Comparing minibinder variants against a MazG-like protein

The target is a MazG-like nucleotide pyrophosphohydrolase family protein from the Rhizobium/Agrobacterium group, or possibly one domain of it. The site consists of two helical stretches and the loop between them, with a mix of charged, polar and hydrophobic side chains. Every structure and binding effect described here is a computer prediction, not a measurement.

Target sequence: MSTTTNFIAELVRAANKIDRLTTVEKYRLLERAAYTIRDMEAQLGNAIDQKAHRIAGELLTLTEMVMDGGYNVLVAQGMLEGADAIRRLRILADKKLN

Starting minibinder, 79 residues: MTTAERWEAIRRWLRAGGLPELFDRRRRLREELARAGGAADPELRRELEETERQIRRRGKKVERAAASGDPDADIDDLV

Structure prediction before any mutation:
């Protein structure tokens, strides 16, 4: 199982158990998701998926809130959206190698 | 409602609350205070505190809208 596939699953599991995560765990997962997207964009060409590009910035915006606490609904939705963006970019990356 | 539709609503609420601009302001103020160290203008500390208060107030409204399940919720109507 690839590192990217493992991380997608981790984001989904984290979203499903958001109430059990610490503030630091939420922050780190959002940050990792955003930078994973940006790293994949760098490899594939920026603007390959404009939705994913916007999501990366929005996840970093959520990290600005998470340390204040009390944003579990927003943070869980961000994790799911990040997971979806990473999955879409991975599919595009697989098609390019083919 | 799909995940993507729910996130679009969240994006609208974050924007309507002015949160991206407030986060920019907080980041800039924090960077300026860090550069100034002990010589920081007291006005900068006051501005940062006010910005952080606004982020908390508006962030709570956005979270309530998200928790409501109503994609058309108006954050200005939430208390």
């Amino acid at each position: 199982m690839s590192t990217t596939t493992n991380f997608i699953a981790e984001l989904v599991r984290a979203a499903n158990k958001i109430d059990r995560l610490t503030t630091v765990e939420k922050y780190r997962l959002l940050e990792r998701a955003a930078y994973t997207i940006r790293d994949m964009e760098a490899q594939l060409g920026n603007a390959i998926d404009q939705k994913a590009h916007r999501i990366a910035g929005e996840l970093l915006t959520l990290t600005e809130m998470v340390m204040d606490g009390g944003y579990n609904v927003l943070v869980a939705q961000g994790m799911l959206e990040g997971a979806d963006a990473i999955r879409r970019l991975r599919i595009l990356a697989d098609k390019k190698l083919n | 409602m799909t995940t993507a539709e729910r996130w679009e609503a969240i994006r609208r609420w974050l924007r309507a609350g002015g949160l991206p601009e407030l986060f920019d302001r907080r980041r800039r103020l924090r960077e300026e205070l860090a550069r100034a160290g002990g010589a920081a203008d007291p006005e900068l500390r006051r501005e940062l505190e006010e910005t952080e208060r606004q982020i908390r107030r508006r962030g709570k409204k956005v979270e309530r809208a998200a928790a409501s399940g109503d994609p058309d919720a108006d954050i200005d109507d939430l208390v």

The binder's first helix lies near target Glu58, Gln77 and Glu81, its second near target Thr61, Glu64 and Met65, and its third near target Tyr71 through Leu74. All mutations are in the binder. Each variant is built on the best design so far and compared with it, and its mutations are dropped unless it takes that place.

Q: What happens with p.Arg27Ala in the second helix and p.Glu63Met in the third?

A: The pair is predicted to be very harmful, and no reliable bound arrangement emerges. Binder Arg27 only grazes target Glu64 to begin with, whereas binder Glu63 hydrogen bonds to the backbone of target Asn72, Val73 and Leu74. A carboxylate suits the exposed backbone amides where a helix begins, and methionine cannot replace it, so that loss is the likelier cause.

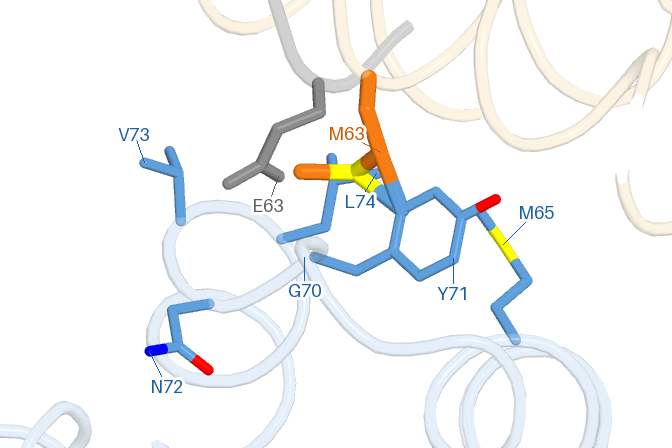
The p.Glu63Met mutation beside target Tyr71, Asn72, Val73 and Leu74, with the old side chain gray, the new one orange and target residues blue. The close-ups each come from a single predicted structure, whose polar contacts are dashed; a bond that most other predictions lack is treated as absent in the text.

Q: How about p.Ala4Ser in the first helix and p.Phe23Val in the second?

A: This variant is predicted to be very helpful. Binder Ser4 hydrogen bonds to target Lys51, which alanine hardly reaches. The smaller Val23 keeps phenylalanine's contacts with target Thr61 and Glu64, while binder Leu19 takes over against target Met65. The new bond, the repacking or both may be responsible. Both mutations carry forward into the new best design so far.

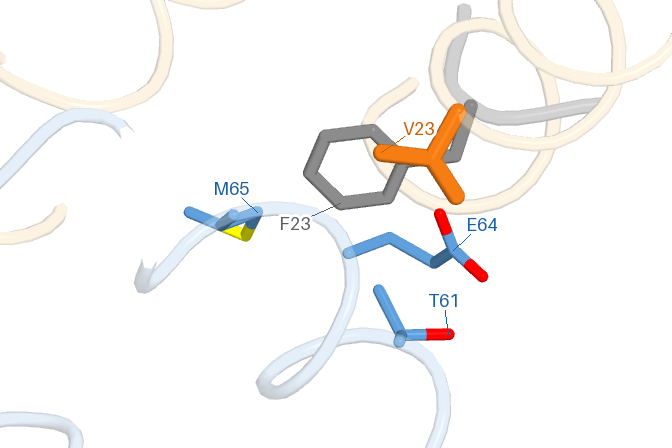
The p.Phe23Val mutation with target Thr61, Glu64 and Met65.

Q: What do p.Trp13Arg in the first helix and p.Gly59Ala in the third do?

A: Together they are predicted to be strongly harmful. Binder position 13 has no lasting target contact with either side chain. The added methyl of Ala59 meets target Tyr71, and binder Trp7 loses touch with target Leu62. Crowding near the target loop is one possibility, and a disturbance within the binder itself is another.

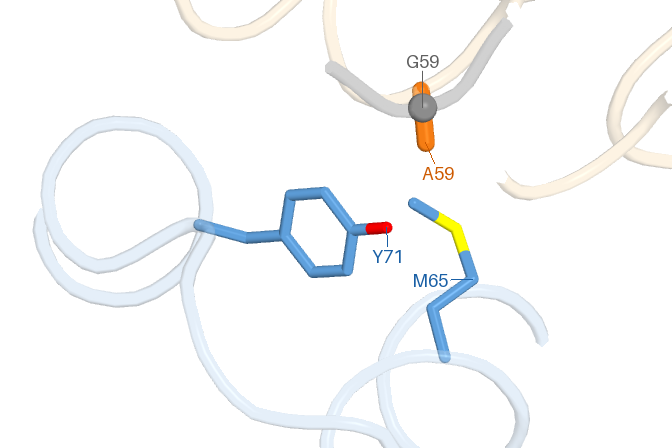
The p.Gly59Ala mutation near target Met65 and Tyr71.

Q: What if p.Val23Phe restores the phenylalanine, alongside p.Val62Ile in the third helix?

A: The predicted effect is very harmful. Binder Phe23 regains target Met65, and Ile62 rests against target Leu74 just as valine does, so the contacts offer no clear explanation. Both side chains grow, which may hint at limited room.

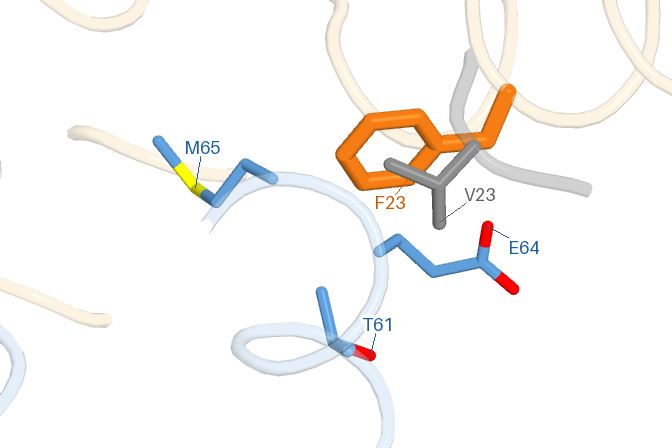
The p.Val23Phe mutation beside target Thr61, Glu64 and Met65.

Q: How does the first helix take p.Ser4Ala and p.Trp7Arg?

A: The combination is predicted to be severely harmful. Binder Trp7 hydrogen bonds to target Glu58 and nestles among target Leu62, Gln77, Gly78 and Glu81. Arginine keeps only Glu81 of these, and although it forms a salt bridge with target Asp84, it sits near the positive charges of target Lys51 and Arg88. Binder Ala4 also gives up the bond to target Lys51. A new ion pair seems poor compensation for these losses.

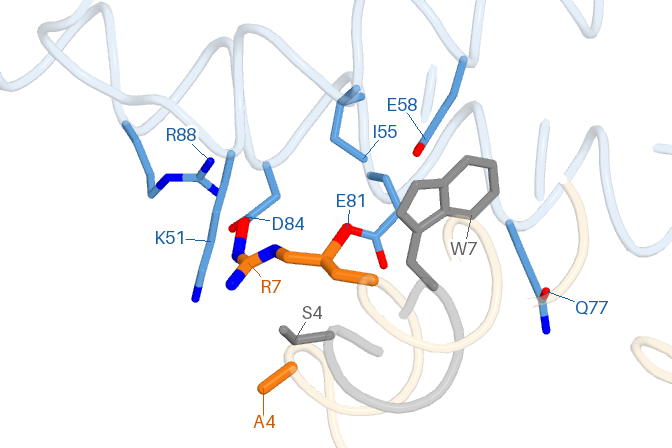
The p.Trp7Arg and p.Ser4Ala mutations with target Lys51, Glu58, Glu81, Asp84 and Arg88.

Q: What comes of p.Arg11Asn in the first helix and p.Ala66Lys in the third?

A: They are predicted to be very harmful, leaving the binder's placement uncertain. Asparagine cannot reproduce the salt bridge from binder Arg11 to target Glu58. Lysine puts a long, charged chain where binder Ala66 fits against target Val73 and Leu74, a plausible mismatch with that hydrophobic patch.

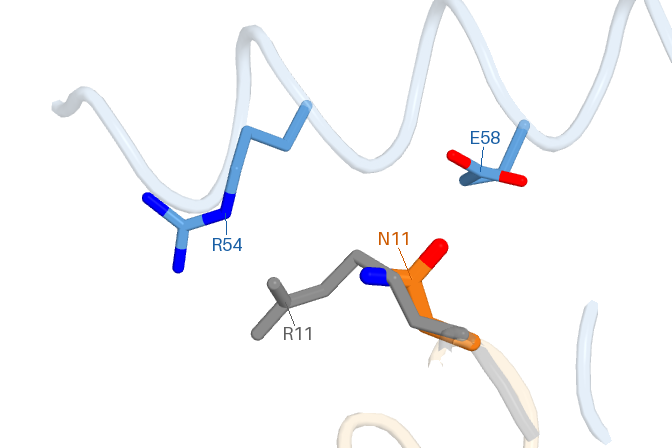
The p.Arg11Asn mutation near target Arg54 and Glu58.

Q: And the first-helix neighbors p.Ile10Leu and p.Arg11Met?

A: This pair is predicted to be harmful. Binder Ile10 lies against target Leu74 and Gln77, but leucine scarcely reaches them, suggesting that branching matters. Binder Met11 still touches target Glu58, while the salt bridge passes to binder Arg15. Binder Arg6 and Glu63 also lose their packing against target Gln77 and Leu74, respectively, so a looser fit may be the cost.

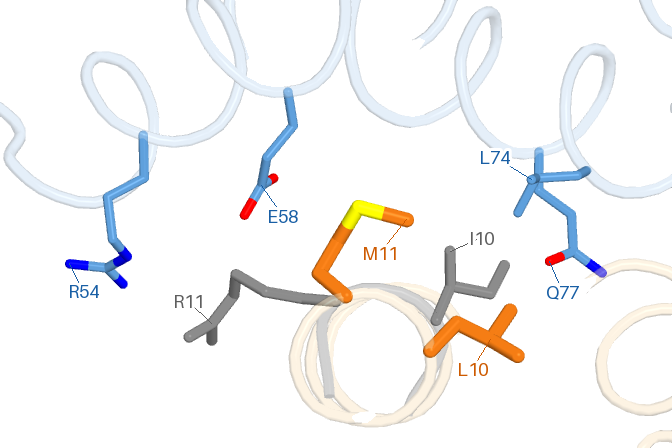
The p.Arg11Met and p.Ile10Leu mutations with target Arg54, Glu58, Leu74 and Gln77.

Q: What about p.Arg15His and p.Gly17Ala, toward the end of the first helix?

A: These are predicted to be helpful. Binder His15 hydrogen bonds to target Glu58, where arginine makes no lasting contact, and binder Pro20 settles against target Thr61. Ala17, like glycine, stays off the target but may steady the helix. The gain comes despite binder Arg11 losing its salt bridge to target Glu58. Neither mutation can be credited alone, and both join the best design so far.

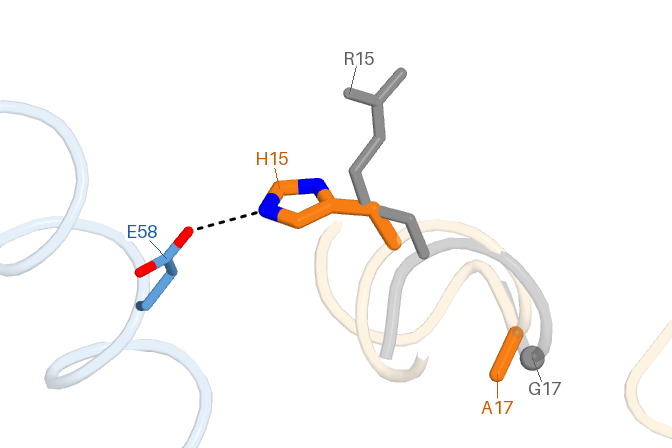
The p.Arg15His and p.Gly17Ala mutations with target Glu58.

Q: How do two aromatic replacements, p.Ser4Trp and p.Gly59Tyr, fare?

A: They are predicted to be highly harmful, with no dependable model of the complex. Tryptophan removes the serine hydroxyl that bonds to target Lys51. Binder Gly59 sits just within reach of target Met65, Tyr71 and Leu74, where a ring may have nowhere to go.

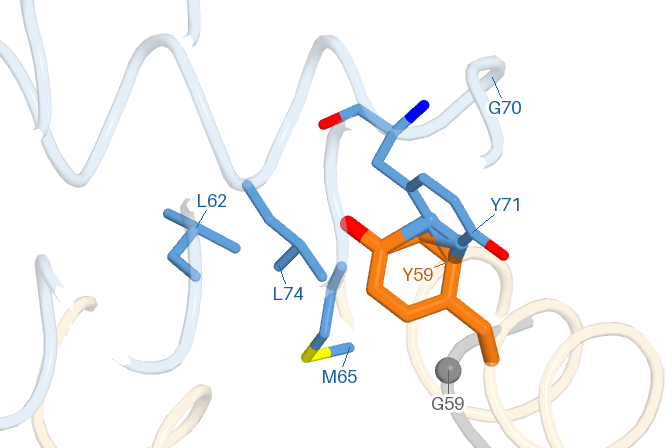
The p.Gly59Tyr mutation among target Leu62, Met65, Tyr71 and Leu74.

Q: What follows from p.Arg26Val in the second helix and p.Ala67Arg in the third?

A: The change is predicted to be harmless, about level with the best design so far, and is not kept. Valine gives up binder Arg26's salt bridge to target Asp68 and its hydrogen bond to the backbone of target Glu64. New contacts may offset this: binder Arg67 meets target Val73, binder Leu14 meets target Met65, and binder Arg27 bonds to the backbone of target Leu60.

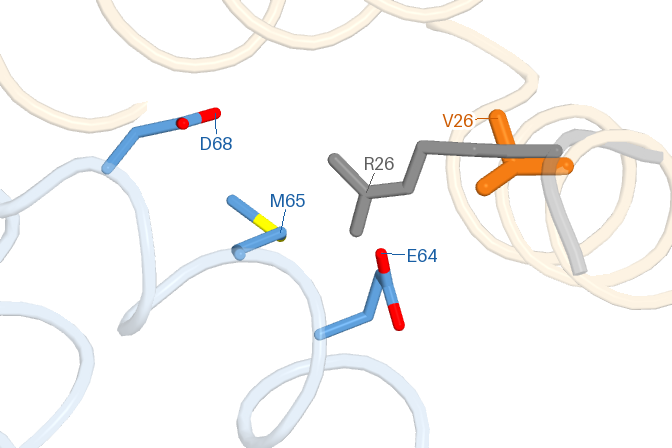
The p.Arg26Val mutation beside target Glu64, Met65 and Asp68.

Q: What is the effect of p.Trp7Phe with p.Gly59Ala?

A: A strongly harmful effect is predicted. Binder Phe7 touches target Ile55, Glu58 and Glu81, but it misses target Leu62, Gln77 and Gly78 and has no ring NH to bond with target Glu58. Binder Ala59 again presses on target Tyr71. An aromatic ring alone may not suffice at position 7, though either mutation could be at fault.

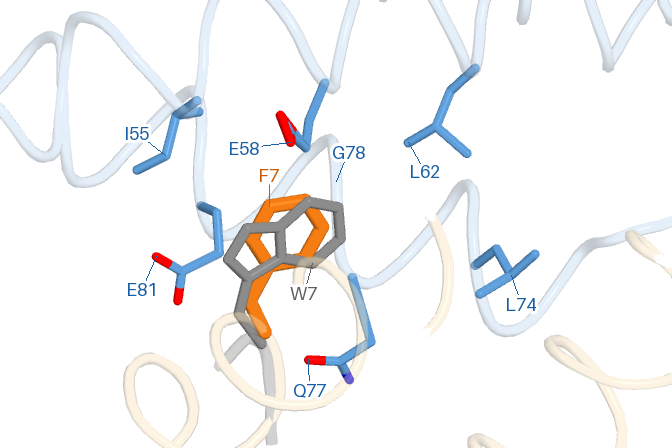
The p.Trp7Phe mutation with target Ile55, Glu58, Leu62, Gln77, Gly78 and Glu81.

Q: What if p.His15Arg is paired with p.Pro20Ser in the second helix?

A: That is predicted to be very harmful. Binder position 15 loses its hydrogen bond to target Glu58, and Ser20 only brushes target Thr61. Packing also slips farther away, including binder Trp7 against target Leu62 and binder Ala66 against target Val73, which suggests a less snug fit overall. The salt bridge from binder Arg11 returns without rescuing the variant.

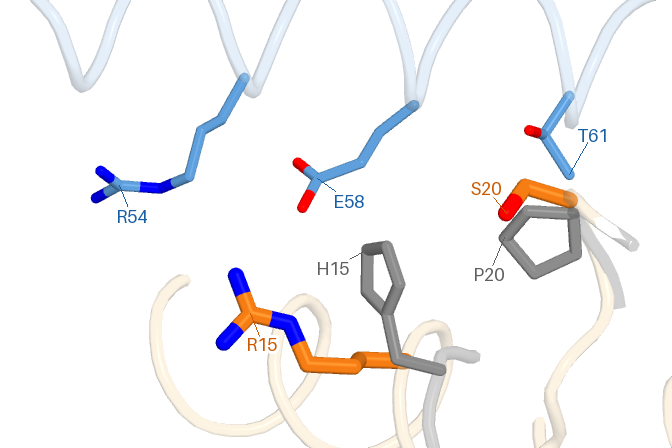
The p.His15Arg and p.Pro20Ser mutations with target Arg54, Glu58 and Thr61.

Q: How does the third helix respond to p.Glu63Lys and p.Ala66Val?

A: The variant is predicted to be severely harmful, and the binder cannot be placed with confidence. Lysine reverses the charge facing the backbone of target Asn72 through Leu74, and its side chain cannot accept those hydrogen bonds. Valine may also crowd target Val73 and Leu74.

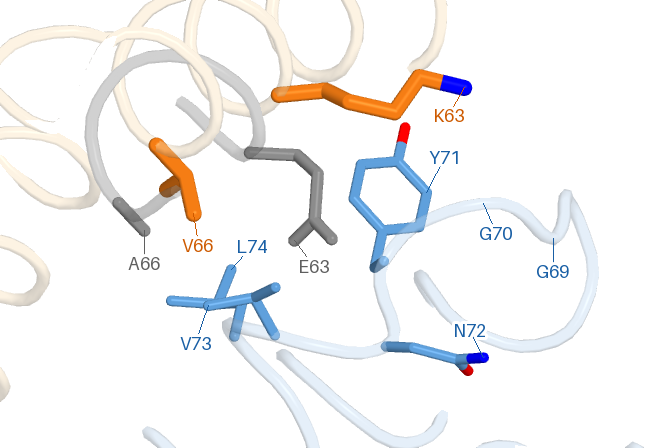
The p.Glu63Lys and p.Ala66Val mutations beside target Gly69 through Leu74.

Q: What happens with p.Trp7Lys and p.Val62Arg?

A: These two are predicted to be very harmful. Binder Lys7 holds none of tryptophan's contacts, although Arg62 still reaches target Leu74. The binder shifts, and its Thr3, Ser4 and Arg6 let go of target Leu80, Lys51 and Gln77, respectively. This fits the idea that tryptophan anchors the first helix.

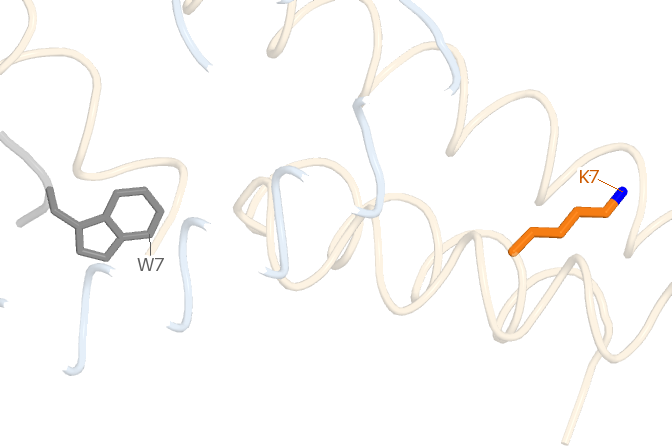
The p.Trp7Lys mutation, with the old binder laid onto the new pose and no target residue near enough to draw.

Q: What about p.Arg6Trp in the first helix together with p.Glu63Tyr?

A: The outcome is predicted to be highly harmful. Binder Trp6 keeps arginine's contact with target Gln77 and adds target Val73. Binder Tyr63 still lies against target Gly70 and Tyr71, but the hydrogen bonds to the target backbone are gone, and binder Ala66 parts from target Val73. Added aromatic surface apparently cannot make up for that.

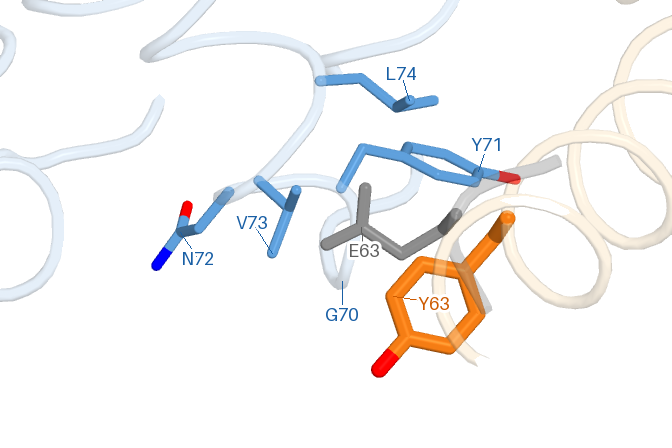
The p.Glu63Tyr mutation with target Gly70 through Leu74.

Q: How do p.Arg26Leu and the third-helix mutation p.Lys60Arg fare?

A: They are predicted to be very harmful, and no trustworthy complex results. Leucine cannot make binder Arg26's polar contacts with target Glu64 and Asp68, while binder Lys60 only skims target Tyr71 before the change. Since valine at position 26 is tolerated in another pairing, the contacts alone do not explain so large a drop.

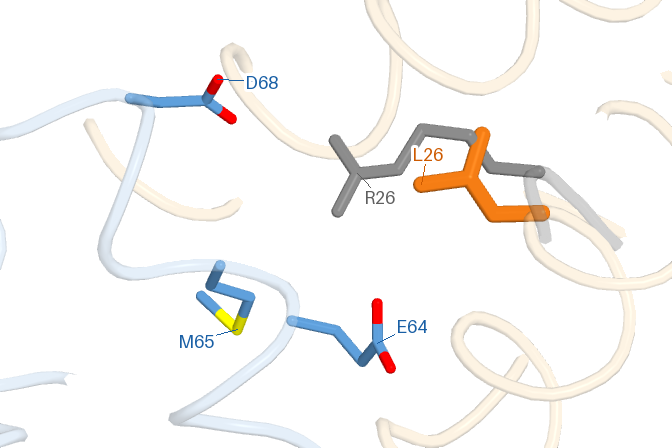
The p.Arg26Leu mutation near target Glu64, Met65 and Asp68, with the variant laid onto the earlier design's pose.

Q: What do p.Arg6Met and p.Val62Glu do?

A: The pair is predicted to be strongly harmful, with the binder's position unresolved. Methionine replaces the arginine that rests on target Gln77, and glutamate puts a charge where valine meets target Leu74. Burying a carboxylate against leucine is probably costly, though the two effects cannot be separated.

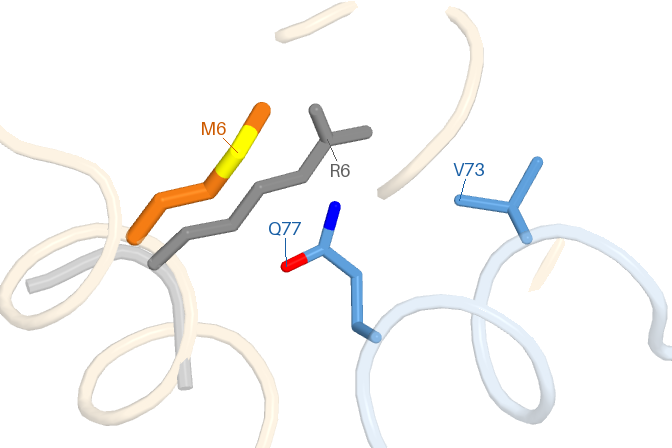
The p.Arg6Met mutation near target Val73 and Gln77.

The best design overall carries p.Ala4Ser, p.Arg15His, p.Gly17Ala and p.Phe23Val. It is predicted to be far better than the start, and its interface is modelled with confidence.

Final sequence: MTTSERWEAIRRWLHAAGLPELVDRRRRLREELARAGGAADPELRRELEETERQIRRRGKKVERAAASGDPDADIDDLV

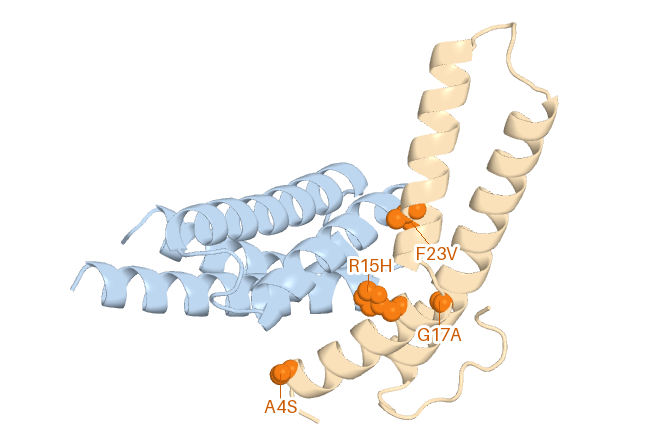
The whole final complex, with the target pale blue, the binder pale orange and side chains that differ from the start as orange spheres.

Because the mutations come in pairs, the preferences at single positions are inferences. The predictions favor two main anchors. One is tryptophan at binder position 7, which combines broad packing around target Leu62, Gln77, Gly78 and Glu81 with a hydrogen bond to target Glu58. The other is glutamate at binder position 63, which accepts hydrogen bonds from the backbone of target Asn72 through Leu74. Between them, the nonpolar binder residues Ile10, Val62 and Ala66 cover target Leu74, with binder Arg6 against target Gln77 and glycine leaving room at position 59.

Around that core, the predictions favor hydrogen bonding side chains, binder Ser4 for target Lys51 and binder His15 for target Glu58, and nonpolar packing from binder Leu19, Pro20 and Val23 across target Thr61, Glu64 and Met65. The salt bridges from binder Arg11 and Arg26 appear replaceable when other contacts form. The predictions disfavor variants that replace either anchor, add bulk at binder positions 23 or 59, or bring larger or charged side chains to positions 62 and 66.